Student: The target is a UPF0735 ACT domain-containing protein from Tepidibacter, or possibly one domain of it: MTKKVFYLIDEEVVPEIYKKVVEVKKILSSGKVSQVTEAVKVIGISRGAFYKYKDYVFLSTNDQLGHIVTLSFFLDHTKGVLSGVLNKVADLGGNIITINQNIPIDEVASLTLTIDTKDMKVSIDELIQEVKKLKGVCSLEILSRK

The starting antibody Fv is: VH: EVQLQESGAELMKPGASVKISCKATGYTFTESYMEWIKQRPGHSLEWIGEIDVEDGETYYNEKVKGKVTFTADASSNTAYMQLSSLTSEDSAVYYCARINNGVYYWGQGTTLTVSS VL: DIELTQSPATLSVTPGDSVSLSCRASQSVNNYLHWYQQKSHESPRLLIKYADTLESGIPSRFSGSGSGTDFTLSINSVETEDFGVYFCQQFGSAPTTFGGGTKLDIK

Predicted structure:
């Protein structure tokens, strides 16, 4: 599994084609146009260019004003694992807004947390690193930042 | 600044063929489509078709299948429309156009007159 | 194909009048509609993009409104240079289609 690295780039210096890829994504998500072939024609970029970049270029809505982060975990379904995660997040200053844990399969349960990071003592990346160190945390990824 | 420069007006005989060019500057030619639009005197504008400049794929209005052929030359940033078997119904102004974020940028138009 | 019906076909006005031109689509095009002015022997000039957004360099006396199927181009205090044909274009569904136009005449 290869770890992907993303850069944050001010739109003023972003190549025009990347901005258009984002615009195609916007109109598709709005439901105004349902098919890629029409959406790319509306915006005026080739379908090939869209597919070339669509999985690499994203609009970040998470700036210094957005403090809501959603995390997805896979946890061992053993006593104390869930509470350990929740306590660590709280100790680092994260305010837990929602918790969703699915029924375990083969002693592994999925967990989705939504956290307000406004008053956190550490960066979200540091929080993720600390939580990954806990016993029973199999994986962790960011689903969204708002 | 986006500019589309079309070839000059043509007077043609019925049955002949003509090739209209559209030279593009000011944007990345190979990452977009070129549109072709027809306007007969006294009629509304009518979409003829388009070419995906990146891979050369063409899309034609059903009314013009077999009459028009689109090509593009990436090295010269030029798109072409060839009309064959000309009739008086082909007398019109022909525009190329480029779409940028939904906005159409038009060439100056090429007037084609087919004199019977 | 989406049919665009413009009304009226011809409109005669005196400079200073305010007018409204209609474009009706046969099915919804959301806000994917442009308004153009076309004078004799010229390519179309974009006035209003995306139904209601004034194009840069176009006088503020032009405005657009509507969404879905019913669209209006308004001209406040018509000037003599505003003569010409005005037409709408939908680009929300392939193929792009154009209205038959409204001819604006000066009395």
């Amino acid at each position: 599994m290869t770890k992907k690295v993303f850069y944050l780039i001010d739109e003023e210096v972003v190549p025009e084609i990347y901005k258009k890829v984002v615009e195609v994504k916007k109109i598709l998500s709005s439901g105004k146009v349902s098919q890629v072939t029409e959406a790319v024609k509306v915006i005026g970029i080739s379908r090939g260019a869209f597919y070339k970049y669509k999985d690499y270029v994203f609009l970040s809505t998470n700036d210094q004003l957005g403090h809501i982060v959603t995390l997805s975990f896979f946890l061992d379904h053993t006593k104390g694992v869930l509470s350990g995660v929740l306590n660590k997040v709280a100790d680092l200053g994260g305010n837990i807004i929602t918790i969703n844990q699915n029924i375990p399969i083969d002693e592994v349960a999925s967990l989705t947390l939504t956290i307000d990071t406004k008053d956190m003592k550490v960066s979200i990346d540091e929080l993720i690193q600390e939580v990954k160190k806990l016993k029973g945390v199999c994986s962790l990824e960011i689903l969204s930042r708002k | 600044e986006v500019q589309l420069q079309e070839s000059g007006a043509e007077l043609m005989k019925p049955g002949a063929s003509v090739k209209i060019s559209c030279k593009a500057t000011g944007y990345t030619f190979t990452e977009s489509y070129m549109e072709w639009i027809k306007q007969r005197p006294g009629h509304s504008l009518e979409w003829i078709g388009e070419i995906d400049v990146e891979d050369g794929e063409t899309y034609y209005n059903e009314k013009v299948k077999g009459k028009v052929t689109f090509t593009a030359d990436a090295s010269s940033n030029t798109a072409y429309m060839q009309l064959s078997s000309l009739t008086s119904e082909d007398s019109a102004v022909y525009y190329c156009a480029r779409i940028n974020n939904g906005v159409y940028y038009w060439g100056q138009g090429t007037t084609l007159t087919v004199s019977s | 194909d989406i049919e665009l019906t413009q009304s009226p076909a011809t409109l005669s006005v005196t400079p200073g009048d305010s007018v409204s031109l209609s474009c009706r689509a046969s099915q919804s095009v959301n806000n994917y509609l442009h308004w153009y002015q076309q004078k004799s022997h010229e390519s179309p000039r974009l006035l209003i993009k995306y139904a209601d957004t004034l194009e840069s360099g176009i006088p503020s006396r032009f405005s657009g409104s509507g969404s879905g199927t019913d669209f209006t181009l308004s001209i406040n205090s018509v000037e003599t240079e505003d003569f010409g044909v005005y037409f709408c274009q939908q680009f929300g569904s392939a193929p792009t289609t154009f209205g038959g136009g409204t001819k604006l005449d000066i009395k």

How does it sit?

Tutor: The VH loops gather around target residues Lys41 to Ala49, where a short loop joins two helices, and also reach Ile17 and Lys20. VL rests against Val33 and Val42. Numbering is sequential along each chain, and residues labelled neither VH nor VL are the target's. Every structure and binding effect here comes from computation, not experiment.

Student: VH Asn101, in CDR-H3, makes a backbone hydrogen bond with Ile43. Is phenylalanine in its place worth keeping?

Tutor: Yes, predicted binding improves, and this becomes the baseline. The bond survives, while the ring lies against helical Glu16, Lys19, Lys20 and Glu23. Their side-chain carbons probably offer it a greasy surface.

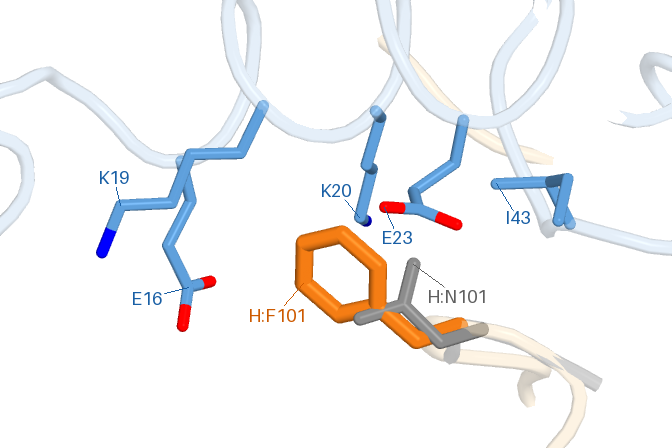
Phenylalanine (orange) in place of VH Asn101 (gray), with target Glu16, Lys19, Lys20, Glu23 and Ile43 (blue). Only one of the repeated predictions is pictured each time, with dashes for its possible hydrogen bonds; the description keeps to bonds found in a majority of the models.

Student: VH Glu31 touches Ile17 and Ala49 and bonds backbone-to-backbone with Ser46; VH Glu50 forms a salt bridge with Lys41. Do aspartate in place of Glu31 and proline in place of Glu50 strengthen binding?

Tutor: No, predicted binding is far weaker, and no reliable binding arrangement emerges. Proline removes a charge partner and may distort the backbone, but the replacements aren't tested separately.

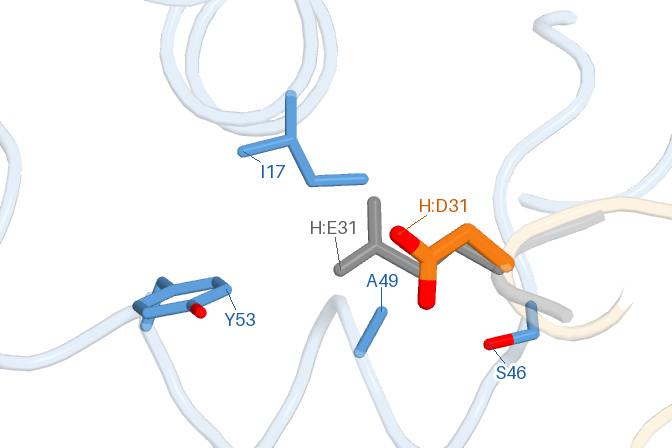
Aspartate in place of VH Glu31, with target Ile17, Ser46, Ala49 and Tyr53.

Student: VH Tyr59 leans on Lys41, and VL Asn31 grazes Lys32. Are lysine in place of Tyr59 and aspartate in place of Asn31 an improvement?

Tutor: Yes, a predicted improvement, and both join the baseline. VL Asp31 forms a salt bridge with Lys32. That may outweigh VH Lys59 sitting near the like-charged Lys41, and the loss of a bridge between VH Asp55 and Arg47.

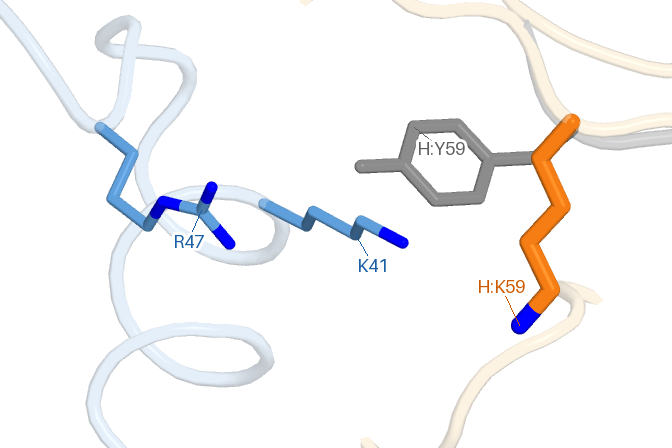
Lysine in place of VH Tyr59, with target Lys41 and Arg47.

Student: VH Asp52 brushes Ser46 and Arg47; VH Asn100 hydrogen-bonds to Lys20. Say whether asparagine in place of Asp52 with methionine in place of Asn100 raises binding.

Tutor: It doesn't; predicted binding falls sharply, and the complex cannot be modelled with confidence. Losing an acid near Arg47 or a polar partner for Lys20 could be responsible.

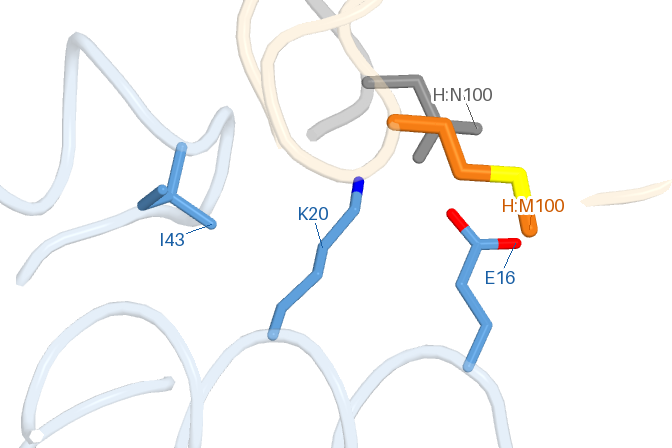
Methionine in place of VH Asn100, with target Glu16, Lys20 and Ile43.

Student: VH Glu31 still meets Ile17, Ser46 and Ala49, and VH Ile99 covers Gly44. Do serine in place of Glu31 and threonine in place of Ile99 give better affinity?

Tutor: No, poorer predicted affinity. Serine keeps the backbone bond but loses the packing, threonine only skims residues 41 to 44, and VH Gly102 loses its bond to Ile43. The smaller side chains probably leave gaps.

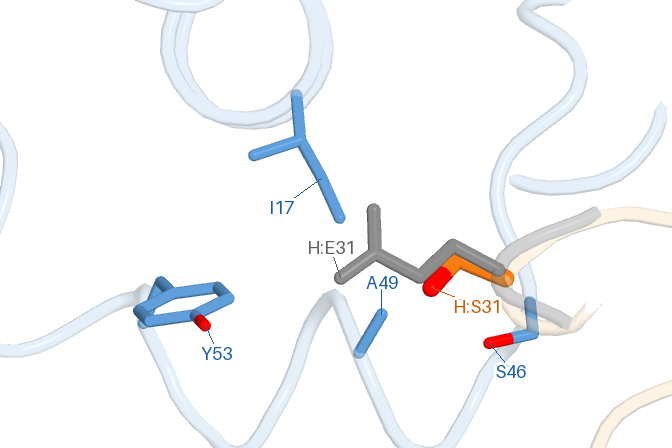
Serine in place of VH Glu31, with target Ile17, Ser46, Ala49 and Tyr53.

Student: VH Tyr33, in CDR-H1, lies against Lys41, Ile45 and Ser46. Would histidine in its place be worth adopting?

Tutor: No, modelled binding declines. Histidine makes only glancing contact with those residues and Arg47, suggesting that its smaller, more polar ring fills the space poorly.

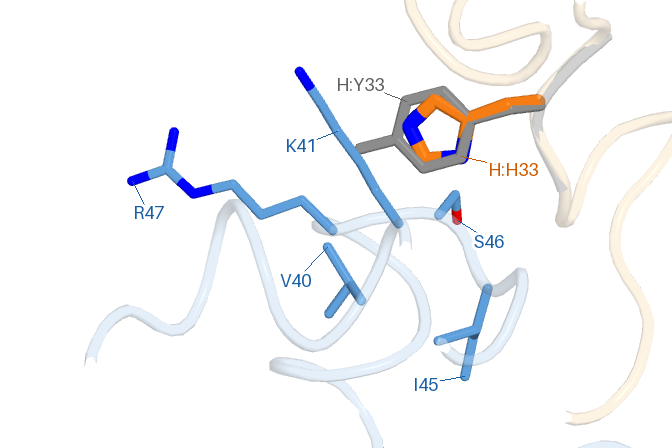
Histidine in place of VH Tyr33, with target Val40, Lys41, Ile45, Ser46 and Arg47.

Student: VH Ser32 lightly touches residues 44 to 46, and VH Phe101 rests on the helix around Lys20. Do arginine in place of Ser32 and threonine in place of Phe101 strengthen binding?

Tutor: No, it is predicted to weaken. Arginine bridges to Glu16, bonds to Gly44's backbone and contacts Ile45, while threonine hydrogen-bonds to Lys20 and Glu23. These gains apparently cannot repay the ring's broad packing and the lost bond between VH Gly102 and Ile43.

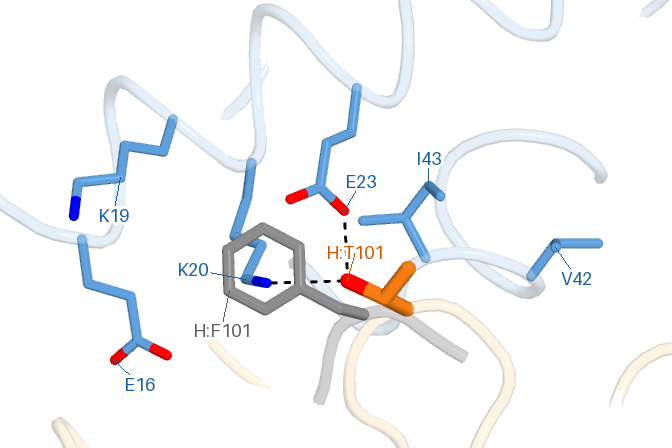
Threonine in place of VH Phe101, with target Glu16, Lys19, Lys20, Glu23, Val42 and Ile43.

Student: VH Gly102 makes backbone bonds with Val42 and Ile43. Does asparagine there, plus glycine in place of the lightly touching VH Ser32, improve on the baseline?

Tutor: No, the prediction is a large step backward, with no dependable docking. Position 102 may lack room for a side chain, or the new glycine may loosen CDR-H1.

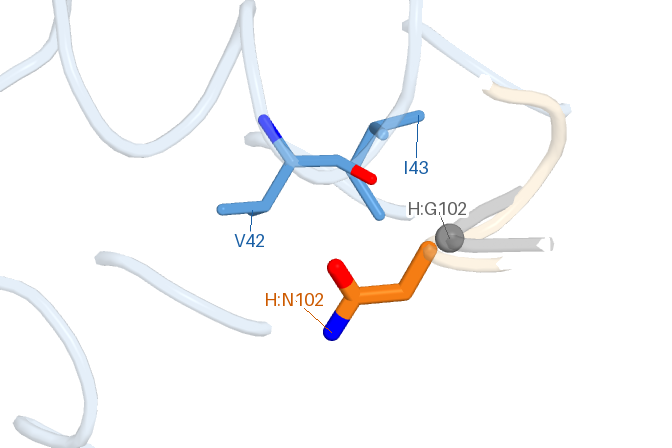
Asparagine in place of VH Gly102, with target Val42 and Ile43.

Student: VH Asp52 skirts Ser46 and Arg47, and VL Asp31 pairs with Lys32. Say whether serine in place of Asp52 with glutamate in place of Asp31 raises binding.

Tutor: It doesn't; computed binding drops. Glutamate keeps the salt bridge and adds packing, while serine finds no lasting contact. Both candidates lacking VH Asp52 fare worse, hinting that its charge matters, though neither isolates it.

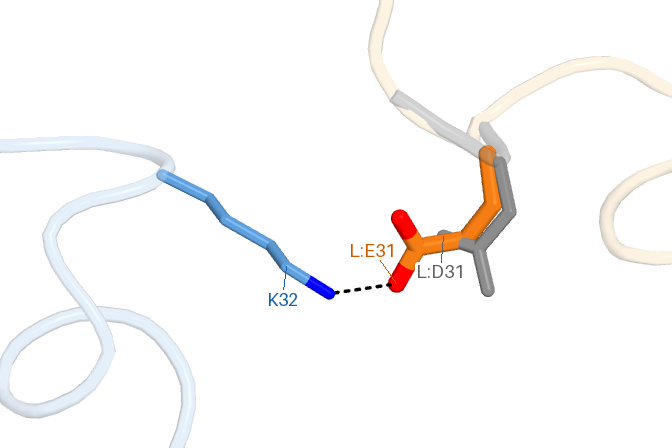
Glutamate in place of VL Asp31, with target Lys32.

Student: VH Arg98 sits near the like-charged Lys20, to which VH Asn100 bonds. Do glutamine in place of Arg98 and leucine in place of Asn100 give better affinity?

Tutor: No, expected affinity is poorer. Glutamine removes the repulsion without making steady contact, and leucine settles against Glu16. Like methionine, it cannot offer Lys20 a side-chain hydrogen bond, a plausible cost.

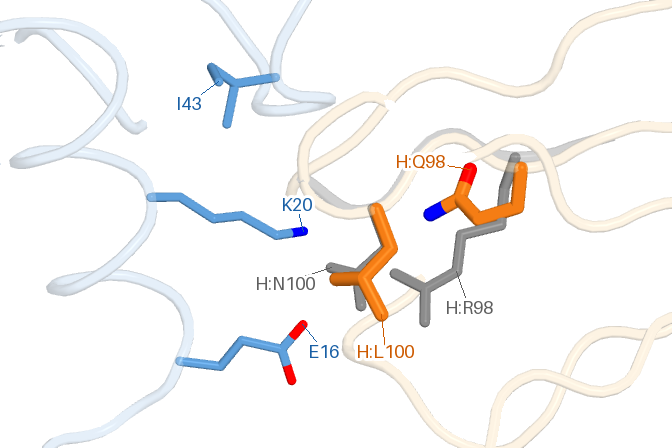
Leucine in place of VH Asn100 and glutamine in place of VH Arg98, with target Glu16, Lys20 and Ile43.

Student: VL Tyr32 rests on Lys32, and VL Ala94 bonds through its backbone to Glu38. Are phenylalanine in place of Tyr32 and serine in place of Ala94 worth keeping?

Tutor: Yes, predicted binding improves, and both enter the baseline. Phenylalanine contacts Ile27 and Val33 as well as Lys32, a greasy patch that may suit a ring without a hydroxyl. Serine adds a hydrogen bond to Glu38. Either could account for the gain.

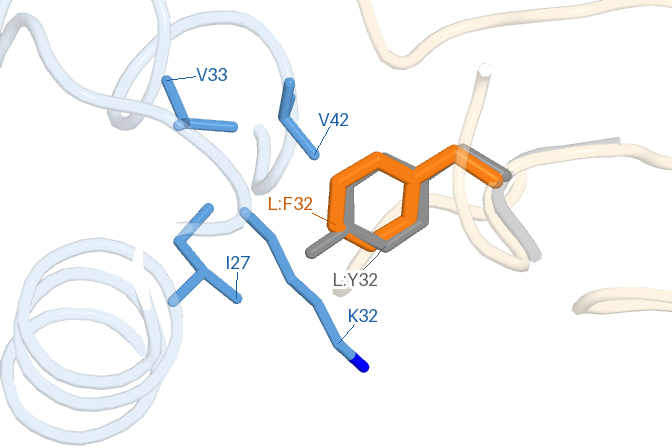
Phenylalanine in place of VL Tyr32, with target Ile27, Lys32, Val33 and Val42.

Student: VH Glu50 packs against and bridges to Lys41, and VH Arg98 remains near Lys20. Do aspartate in place of Glu50 and glutamine in place of Arg98 strengthen binding?

Tutor: Yes, it is predicted to strengthen, making this the baseline. The shorter acid keeps the bridge, and glutamine just grazes Lys20 and Gly44. VH Ser32 gains a bond to Gly44's backbone, while VH Gly102 loses its bond to Val42. Relieved repulsion may help, which would point to leucine as the problem in the earlier pairing.

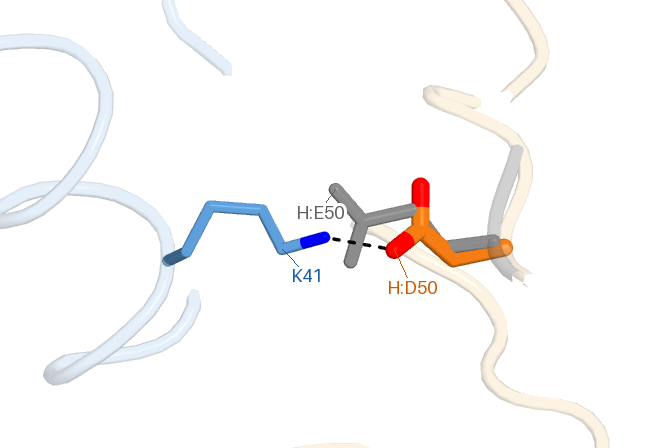
Aspartate in place of VH Glu50, with target Lys41.

Student: VH Tyr33 covers Lys41, Ile45 and Ser46, and VL Ser94 bonds to Glu38. Are phenylalanine in place of Tyr33 and glycine in place of Ser94 an improvement?

Tutor: No, they are predicted roughly equal to the baseline, which stays. Phenylalanine keeps the packing and adds Val40, and VH Glu35 gains a bridge to Lys41. But glycine gives up the Glu38 bonds, and VH Glu54 loses bonds to Ser46 and Gly48. These effects may cancel.

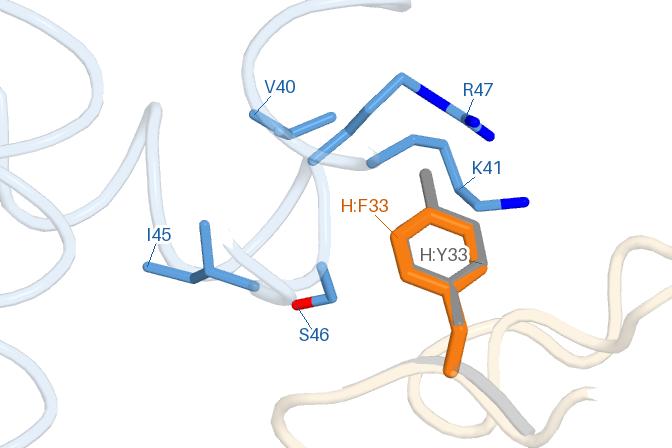
Phenylalanine in place of VH Tyr33, with target Val40, Lys41, Ile45, Ser46 and Arg47.

Student: VH Thr30 brushes Ser46, and VH Glu57 bridges to Arg47. Say whether isoleucine in place of Thr30 with glutamine in place of Glu57 raises binding.

Tutor: It doesn't; predicted binding is about flat, so neither is kept. Isoleucine remains peripheral, and glutamine hydrogen-bonds to Arg47, perhaps an adequate substitute for the salt bridge.

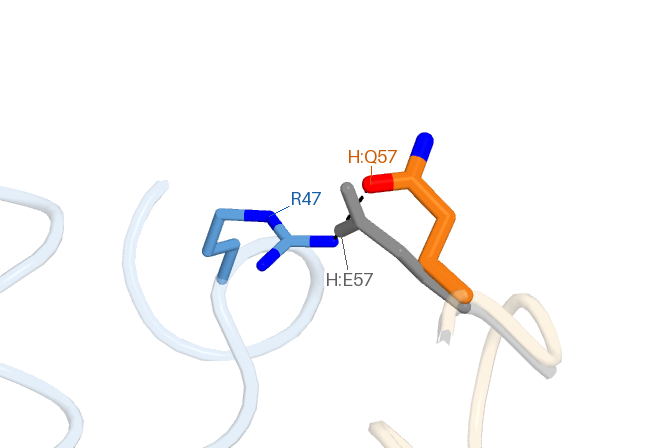
Glutamine in place of VH Glu57, with target Arg47.

Student: Which design is best overall?

Tutor: The one carrying VH Asp50, Lys59, Gln98 and Phe101 with VL Asp31, Phe32 and Ser94. It is predicted to bind far better than the starting design, with a confidently modelled interface: VH: EVQLQESGAELMKPGASVKISCKATGYTFTESYMEWIKQRPGHSLEWIGDIDVEDGETKYNEKVKGKVTFTADASSNTAYMQLSSLTSEDSAVYYCAQINFGVYYWGQGTTLTVSS VL: DIELTQSPATLSVTPGDSVSLSCRASQSVNDFLHWYQQKSHESPRLLIKYADTLESGIPSRFSGSGSGTDFTLSINSVETEDFGVYFCQQFGSSPTTFGGGTKLDIK

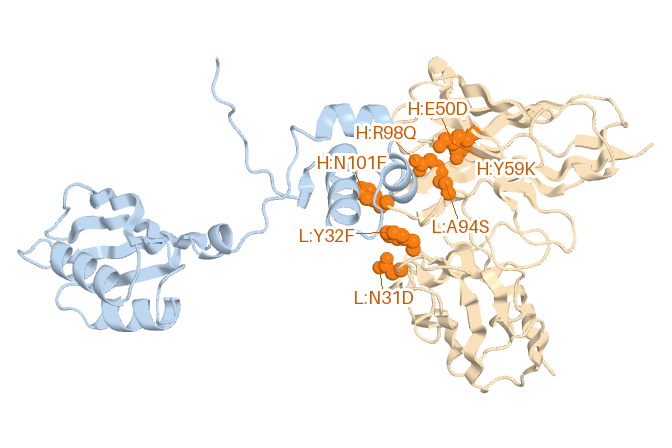
The final complex, with the target pale blue, the binder pale orange and side chains differing from the start as orange spheres.

Student: What does this target want from a binder?

Tutor: The predictions favor large aromatic rings at three places: VH 101 on the helix around Lys20, VH 33 against Lys41 and Ile45, and VL 32 on Ile27 and Val33. They favor acids at VH 50 and VL 31 facing Lys41 and Lys32, and a neutral VH 98 near Lys20. They also lean toward keeping VH Glu31 and Ile99 for packing, Asp52 near Arg47, Asn100 for its hydrogen bond and Gly102 for close backbone contact, although this evidence comes from paired replacements. They disfavor shrinking the rings, proline at VH 50, greasy side chains at VH 100 and trading broad packing for polar contacts.